# Editing a minibinder against HypA

The surface this binder covered on HypA, a bacterial hydrogenase nickel incorporation protein, had three parts: the edge of a β-strand, a neighbouring helix studded with charged side chains, and the tail at the end of the chain. The 88-residue starting design laid its first strand along that edge, while its second and third strands faced the helix and tail. Every structure and binding outcome here was computed, not measured.

Target sequence: MHETALVKNLIHKLQRVCVEEKAERVVEVSVWLGALCHMSPDHFTEHFLQEASGTCAEHARLRIEASDDIDDPNAQDVLLQSLELETNDEALP

Starting design: MARAHVEILVYTFEDDEALIIIEIEAVRKRRSSGEVVYRVRIRVELYLKDENGRPVLVAVTVRVYELSEEEYRYLVRAIREERRRQRR

Predicted starting complex, target first:
Amino acid sequence: MHETALVKNLIHKLQRVCVEEKAERVVEVSVWLGALCHMSPDHFTEHFLQEASGTCAEHARLRIEASDDIDDPNAQDVLLQSLELETNDEALP
Amino acid sequence: MARAHVEILVYTFEDDEALIIIEIEAVRKRRSSGEVVYRVRIRVELYLKDENGRPVLVAVTVRVYELSEEEYRYLVRAIREERRRQRR
């Protein structure tokens, strides 16, 4: 299913960022839904919760912005806008 | 526990011959001095269109930079300006 693949790719990106930043978990995920991505916010949320289970993003809070602009260059896409990560509280050297 | 904020910007250029996707991931960090810096990962994908107009990936580059807060602010402004041109 096309929608499942979009969400799986998003989760893979979250997991990569968690590894790179040595994050313990993802606290919040902000996403942008293109007008032609064929997912409502509720549909996206359902897939996200399903795919995030067992990952560092399992308990993340979702923020969703949905576009109605079918002429947007990314109208068919789901875009990750931002993350909040929980990490160790050490400052950079 | 500490919090780290990550911003992602995606920038697409497309014409009859090519598609370029630029993804910028910026992790905001604080040095022990209190200075704010950004670790910025820039991924650029270049696609060339085949005889049927389909994009075929031909190059991927990934570069990582550490930017001051001022440098990062200029980068974001430049991307916002280019996105505005793209919508015309």

Each trial edited the working design, meaning the best variant so far. Residues belong to the binder unless marked as the target's.

## Trial 1: isoleucine 8 to proline, threonine 12 to isoleucine

Ile8 lay against target Leu80, Gln81 and Ser82, sharing a backbone hydrogen bond with that glutamine. Thr12 only grazed target Asn74. With these edits, the binder's predicted hold loosened sharply, and they were dropped.

No reliable pose emerged. Proline lacks the backbone NH used in strand pairing, making it the likelier culprit, though it was not tested alone.

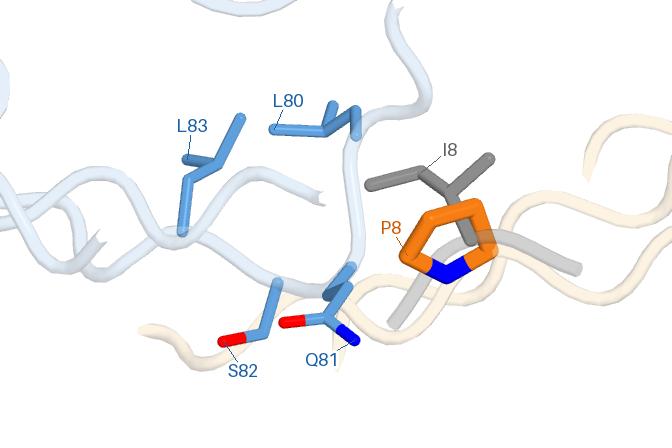
Isoleucine 8 to proline, with the old side chain gray, the new one orange and target Leu80 through Leu83 blue. Throughout, dashed lines are the polar contacts of just the one model drawn; only those that persist from model to model count as bonds in the text.

## Trial 2: alanine 2 to serine, serine 32 to arginine

Ala2 and Ser32 made backbone hydrogen bonds with target Thr87 and Leu92, respectively. The predicted effect was neutral for binding, so the working design stayed.

Ser2 kept its bond, which needs no particular side chain. Arg32 gave up its bond and rested against target Ala91.

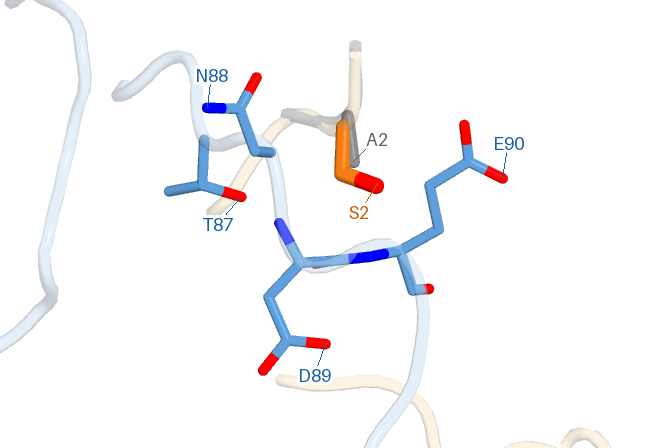
Alanine 2 to serine, beside target Thr87 through Glu90.

## Trial 3: valine 10 to arginine, valine 27 to aspartate, arginine 31 to tyrosine

Val10 brushed target Leu79, Val27 touched target Glu21, and Arg31 leaned on target Leu92. Given these edits, expected binding was essentially unaltered, and none was kept.

In a shifted pose, Arg10 and Asp27 approached like charges, target Lys13 and Glu21, while Tyr31 met target Asp89. A new salt bridge from Glu23 to target Arg16 may have offset some repulsion.

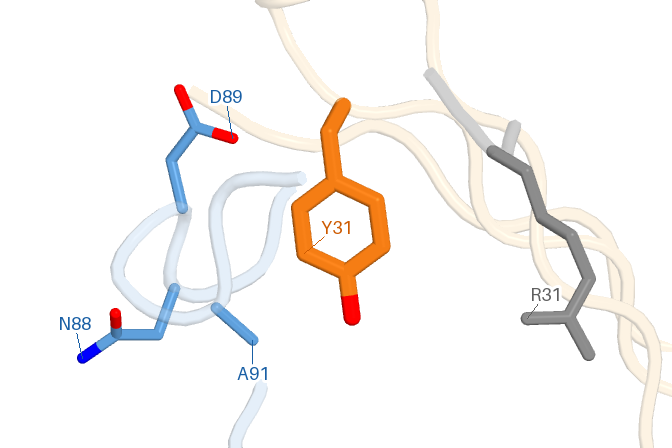
Arginine 31 to tyrosine near target Asn88, Asp89 and Ala91, with the old binder laid onto the new pose.

## Trial 4: alanine 2 to isoleucine, glutamate 7 to glutamine, arginine 39 to glutamate

Ala2 paired with target Thr87, Glu7 skimmed target Gln81 and Ser82, and Arg39 formed salt bridges with target Glu20 and Glu21. The binder ended up binding worse in the model, and the edits were discarded.

Positions 2 and 7 kept their contacts, but Glu39 put a negative charge beside target Glu21 and the pose shifted. Trading attraction for repulsion plausibly caused the decline.

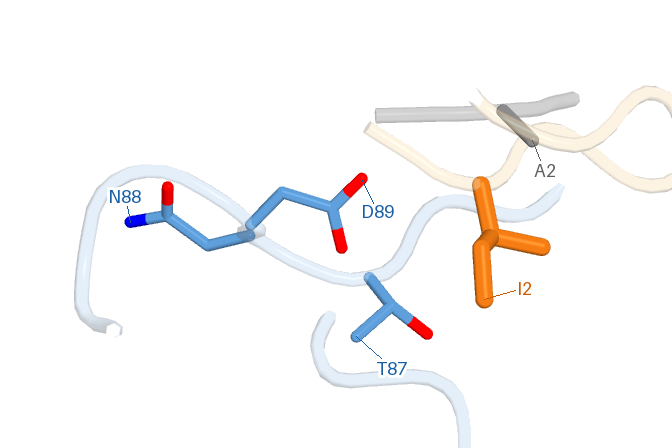
Alanine 2 to isoleucine, beside target Thr87, Asn88 and Asp89.

## Trial 5: alanine 2 to serine, arginine 41 to tryptophan

Ala2 bonded to the backbone of target Thr87, and Arg41 rested against target Arg16 despite their shared charge. This variant's predicted affinity sank below that of the working design, which stayed.

Ser2 preserved the bond, Trp41 settled on target Glu20, and Arg39 lost its bridge to that glutamate. Since Ser2 had been tolerated in trial 2, suspicion fell on the bulky tryptophan.

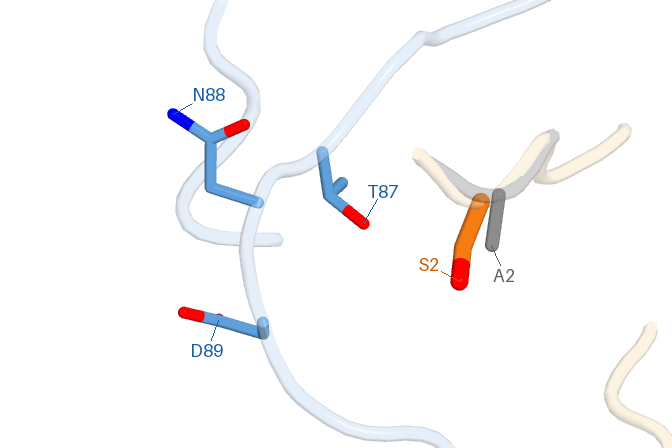
Alanine 2 to serine, beside target Thr87, Asn88 and Asp89.

## Trial 6: histidine 5 to phenylalanine, isoleucine 8 to leucine

His5 hydrogen-bonded to target Glu84, while Ile8 covered target Leu80 through Ser82. With these edits, the modelled hold was about unchanged, and neither was adopted.

Phe5 touched target Ser82 instead. Leu8 retained the contact with target Leu80 and the backbone bond to target Gln81, which probably preserved the strand pairing.

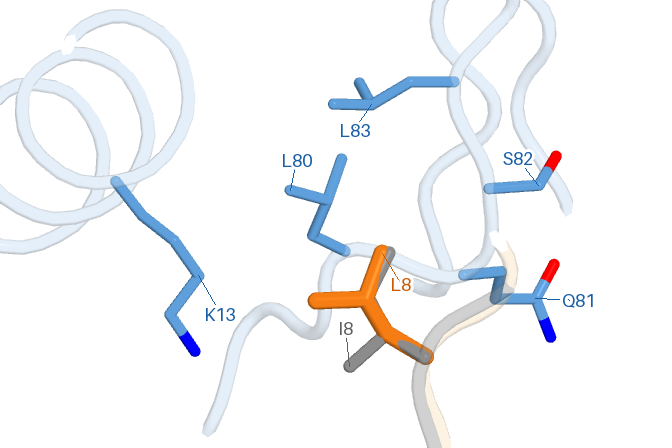
Isoleucine 8 to leucine, with target Lys13 and Leu80 through Leu83.

## Trial 7: glutamate 25 to aspartate, arginine 39 to histidine

Glu25 bridged to target Arg16 but sat near target Glu20; Arg39 bridged to target Glu20 and Glu21. The computed effect was neutral, leaving the working design in place.

Both positions lost their salt bridges, and His39 touched target Leu92. Glu23 picked up target Arg16, perhaps compensating. Unlike glutamate, histidine brought no negative charge to position 39.

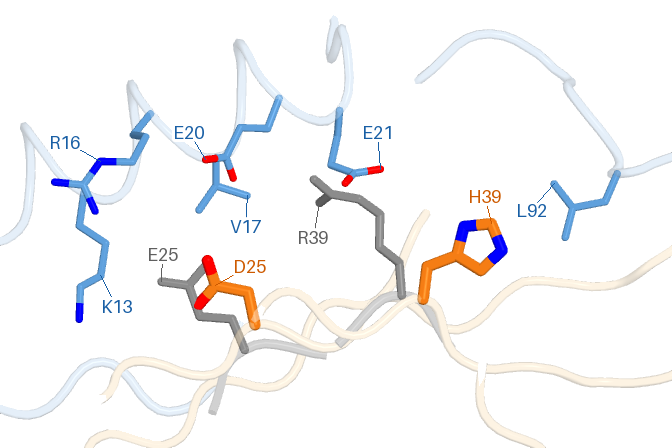
Glutamate 25 to aspartate and arginine 39 to histidine, with target Arg16, Glu20, Glu21 and Leu92.

## Trial 8: histidine 5 to phenylalanine, serine 32 to arginine

His5 bonded to target Glu84, and Ser32 to the backbone of target Leu92. Given this pair, the model expected much the same binding, so neither was retained.

Phe5 again met target Ser82, and this time Arg32 kept the backbone bond. The histidine's hydrogen bond appeared dispensable.

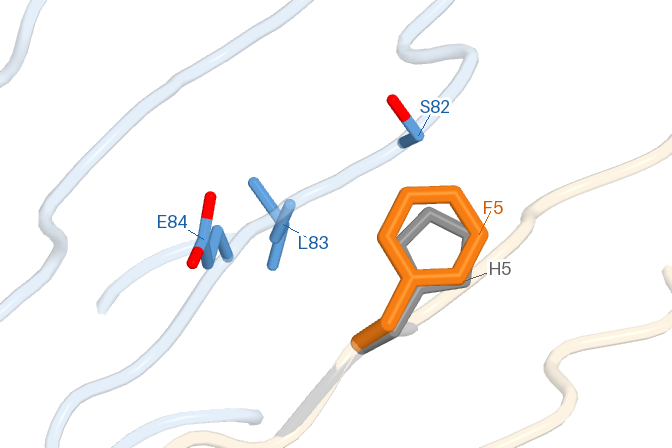
Histidine 5 to phenylalanine, beside target Ser82, Leu83 and Glu84.

## Trial 9: glutamate 23 to tyrosine, valine 27 to lysine, arginine 41 to tryptophan

Glu23 formed a salt bridge with target Lys13, Val27 touched target Glu21, and Arg41 touched target Arg16. As for this trio, predicted binding ended up far worse, and it was dropped.

Lys27 bridged to target Glu20 and Glu21, but neither aromatic residue found a lasting partner. Losing both contacts with the helix's basic patch probably outweighed that gain.

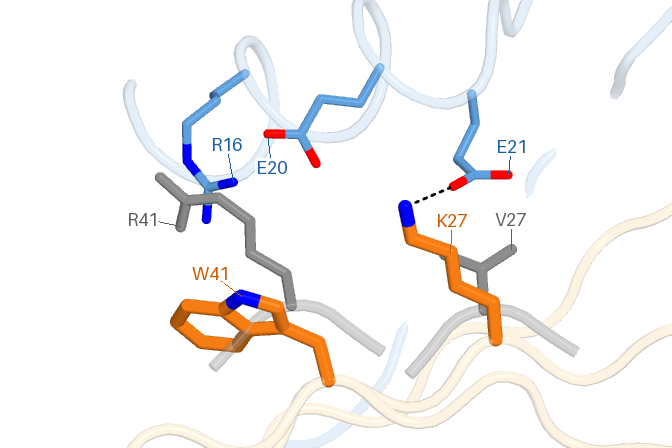
Valine 27 to lysine and arginine 41 to tryptophan, with target Arg16, Glu20 and Glu21.

## Trial 10: methionine 1 to histidine, valine 6 to asparagine

Met1 lay against target Glu24 and Glu86. Val6 nestled against target Leu83 and Leu85, pairing with the former's backbone. The variant's computed affinity fell far below the working design's, and it was set aside.

No dependable pose remained to inspect. A polar asparagine facing two leucines would be costly to bury, although His1 may have contributed.

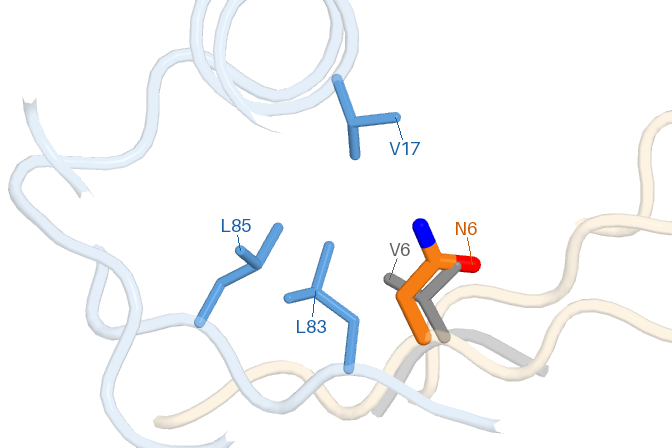
Valine 6 to asparagine, with target Val17, Leu83 and Leu85.

## Trial 11: isoleucine 8 to arginine, valine 10 to alanine, valine 37 to leucine

Ile8 sat on target Leu80 through Ser82, while Val10 and Val37 just reached target Leu79 and Leu92. With these edits, the predicted hold loosened greatly, and none was kept.

Ala10 and Leu37 made no steady contact. Arg8 kept its backbone bond but approached target Lys13 and Arg16, and Glu23 lost its bridge to that lysine. Repulsion between positive charges was the likely problem.

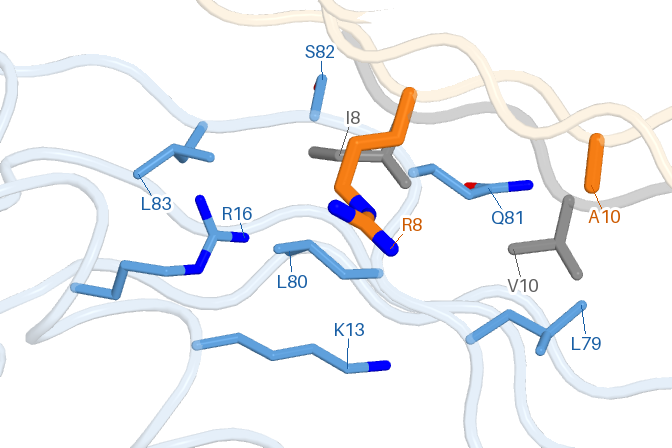
Isoleucine 8 to arginine and valine 10 to alanine, with target Lys13, Arg16 and Leu79 through Leu83.

## Trial 12: glutamate 7 to aspartate, valine 27 to glutamate, arginine 30 to methionine

Glu7 grazed target Gln81 and Ser82, Val27 touched target Glu21, and Arg30 shared a backbone bond with target Leu92. The predicted effect was strongly unfavorable, so the working design stood.

Asp7 changed little, but Met30 lost the backbone bond. Glu27 faced target Glu21, which lost its salt bridge with Lys29. Repulsion may have contributed, though the aspartate tolerated in trial 3 suggested that charge at position 27 was not the whole explanation.

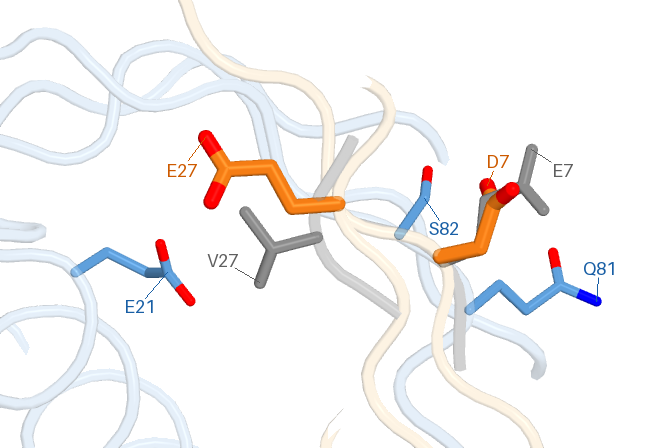
Valine 27 to glutamate and glutamate 7 to aspartate, with target Glu21, Gln81 and Ser82.

## Trial 13: alanine 4 to leucine, arginine 39 to tyrosine

Ala4 paired with the backbone of target Leu85, and Arg39 bridged to target Glu20 and Glu21. Given these edits, the model expected improved binding, and both entered the working design.

The pose shifted. Leu4 kept its bond and added packing against target Glu21 and Leu85, while Tyr39 hydrogen-bonded to target Glu21 and touched target Pro93. Arg3 also gained a bridge to target Glu86. These contacts may have outweighed the lost bridges, but neither edit could be credited alone.

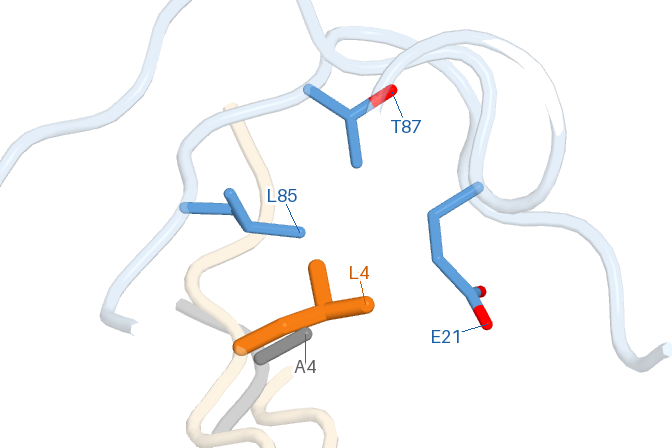
Alanine 4 to leucine, with target Glu21, Leu85 and Thr87.

## Trial 14: alanine 2 to leucine, glutamate 66 to isoleucine

Ala2's backbone now bonded to target Thr87 and Glu90; Glu66, on the fourth strand, had no regular partner. The binder ended up binding about as well as before in the model, and neither edit stayed.

Leu2 touched target Thr87, Asn88 and Glu90, and Ile66 reached target Pro93. Extra contact with a possibly mobile tail seemed to add little here.

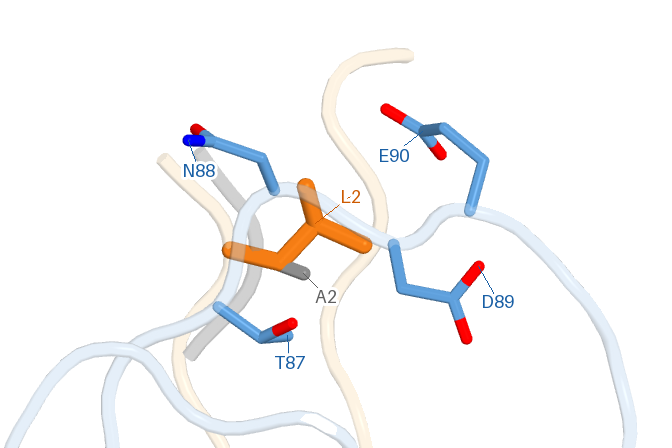
Alanine 2 to leucine, beside target Thr87 through Glu90.

## Trial 15: valine 6 to isoleucine, glutamate 7 to arginine

Val6 paired with target Leu83, and Glu7 skimmed target Gln81 and Ser82. This variant's predicted affinity stayed roughly level with that of the working design, which was retained.

Ile6 packed against target Leu83 and Leu85, but Ile8 and Leu4 lost their packing on those leucines, suggesting an even trade. Arg7 remained peripheral.

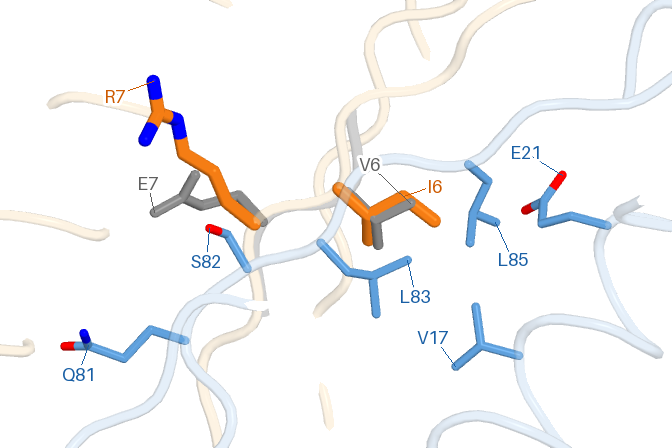
Valine 6 to isoleucine and glutamate 7 to arginine, with target Gln81, Ser82, Leu83 and Leu85.

## Trial 16: isoleucine 8 to aspartate, arginine 31 to leucine, tyrosine 39 to arginine

Ile8 touched target Leu80 and Leu83, Arg31 bonded to the backbone of target Glu90, and Tyr39 engaged target Glu21 and Pro93. With these edits, the predicted hold tightened, and all three were carried forward.

Asp8 kept the backbone bond to target Gln81 and formed a salt bridge with target Lys13, offering attraction where arginine had met a like charge. Leu31 lay against target Glu90 and Leu92, and the restored Arg39 bridged to target Glu21. Arg87 and Arg88 also reached target Leu79 and Asp72. Better charge matching was one plausible contributor.

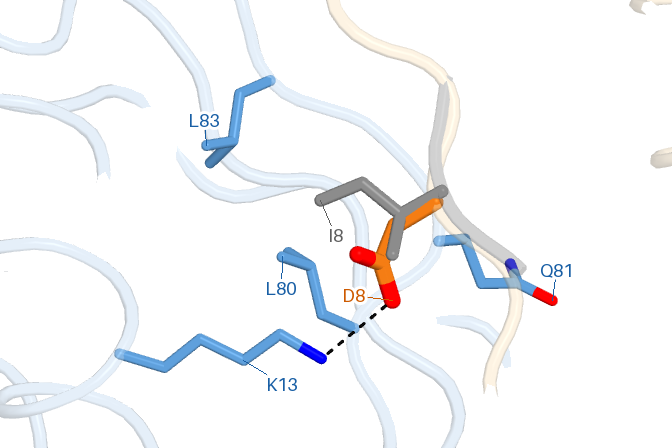
Isoleucine 8 to aspartate, with target Lys13, Leu80, Gln81 and Leu83.

## Trial 17: leucine 4 to alanine, glutamate 25 to glutamine

Leu4 touched target Glu21, Leu85 and Thr87, while Glu25 sat near the like-charged target Glu20. The computed effect was favorable for binding, and both edits were kept.

Ala4 still paired with and touched target Leu85. Gln25 only brushed target Lys13 and Val17, so any benefit from it probably came from removing repulsion. Its share could not be separated from alanine's.

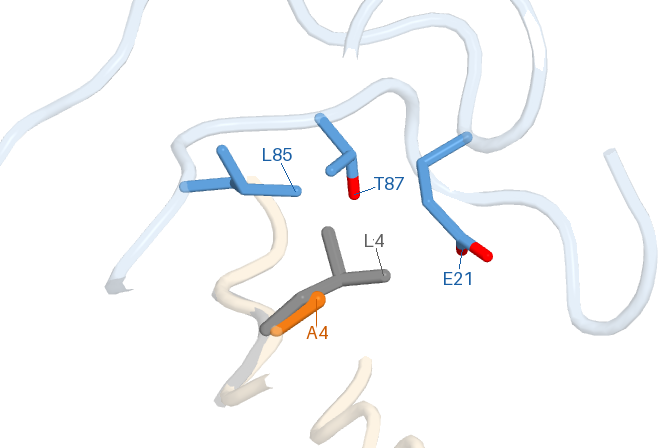
Leucine 4 to alanine, with target Glu21, Leu85 and Thr87.

## Trial 18: valine 6 to histidine, arginine 87 to methionine

Val6 paired with target Leu83. Arg87, near the binder's end, lay on target Trp32 and Leu79 and bonded to the backbone of target Leu80. Given these edits, expected binding was greatly diminished, and both were rejected.

The binder took a different pose in which neither new residue held a contact. Histidine may have disrupted the strand pairing, methionine may have released the chain's end, or both.

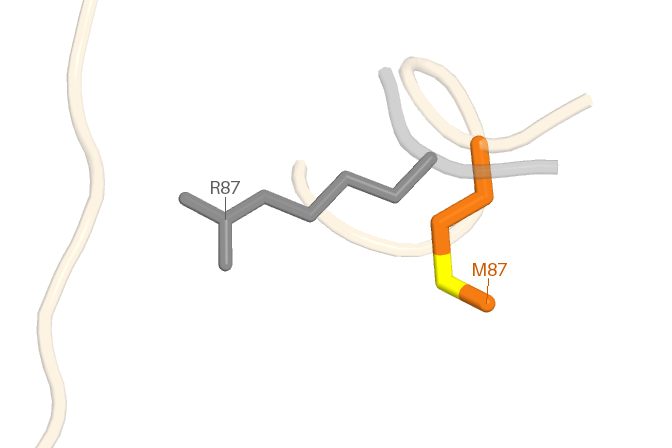
Arginine 87 to methionine, with the old binder laid onto the new pose and no target residue close enough to draw.

## The final design

The best design came from trial 17: MARAHVEDLVYTFEDDEALIIIEIQAVRKRLSSGEVVYRVRIRVELYLKDENGRPVLVAVTVRVYELSEEEYRYLVRAIREERRRQRR

It ranked far above the start in predicted binding, with a confidently modelled interface. Because positions 4 and 39 had reverted, only three edits remained: isoleucine 8 to aspartate, glutamate 25 to glutamine and arginine 31 to leucine.

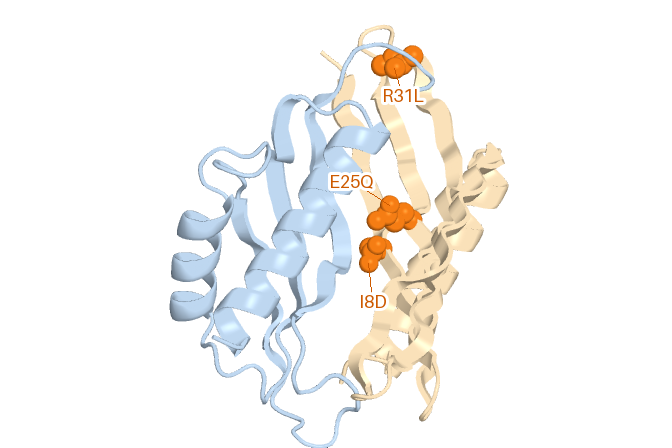
The final complex, with the target pale blue, the binder pale orange and side chains that differ from the start as orange spheres.

## What HypA wants from a binder

The predictions favored an intact first strand, with binder positions 2, 4, 6 and 8 pairing through their backbones with target Thr87, Leu85, Leu83 and Gln81. Position 2 accepted varied side chains, position 4 alanine or leucine, and position 6 the nonpolar valine or isoleucine.

Along the helix, they favored matched charges: acids at 8 and 23 facing the basic patch of target Lys13 and Arg16, neutral glutamine at 25, and arginines at 39 and 41 near target Glu20 and Glu21. Nonpolar residues were also workable at 8, as were histidine and tyrosine at 39. At the margins, the best design placed Leu31 on the target's tail and Arg87 on target Trp32 and Leu79.

Edits always came in groups, so individual blame remains an inference. Still, the predictions argued against proline or arginine at 8, polar side chains at 6, glutamate at 39, and large aromatics at 23 or 41.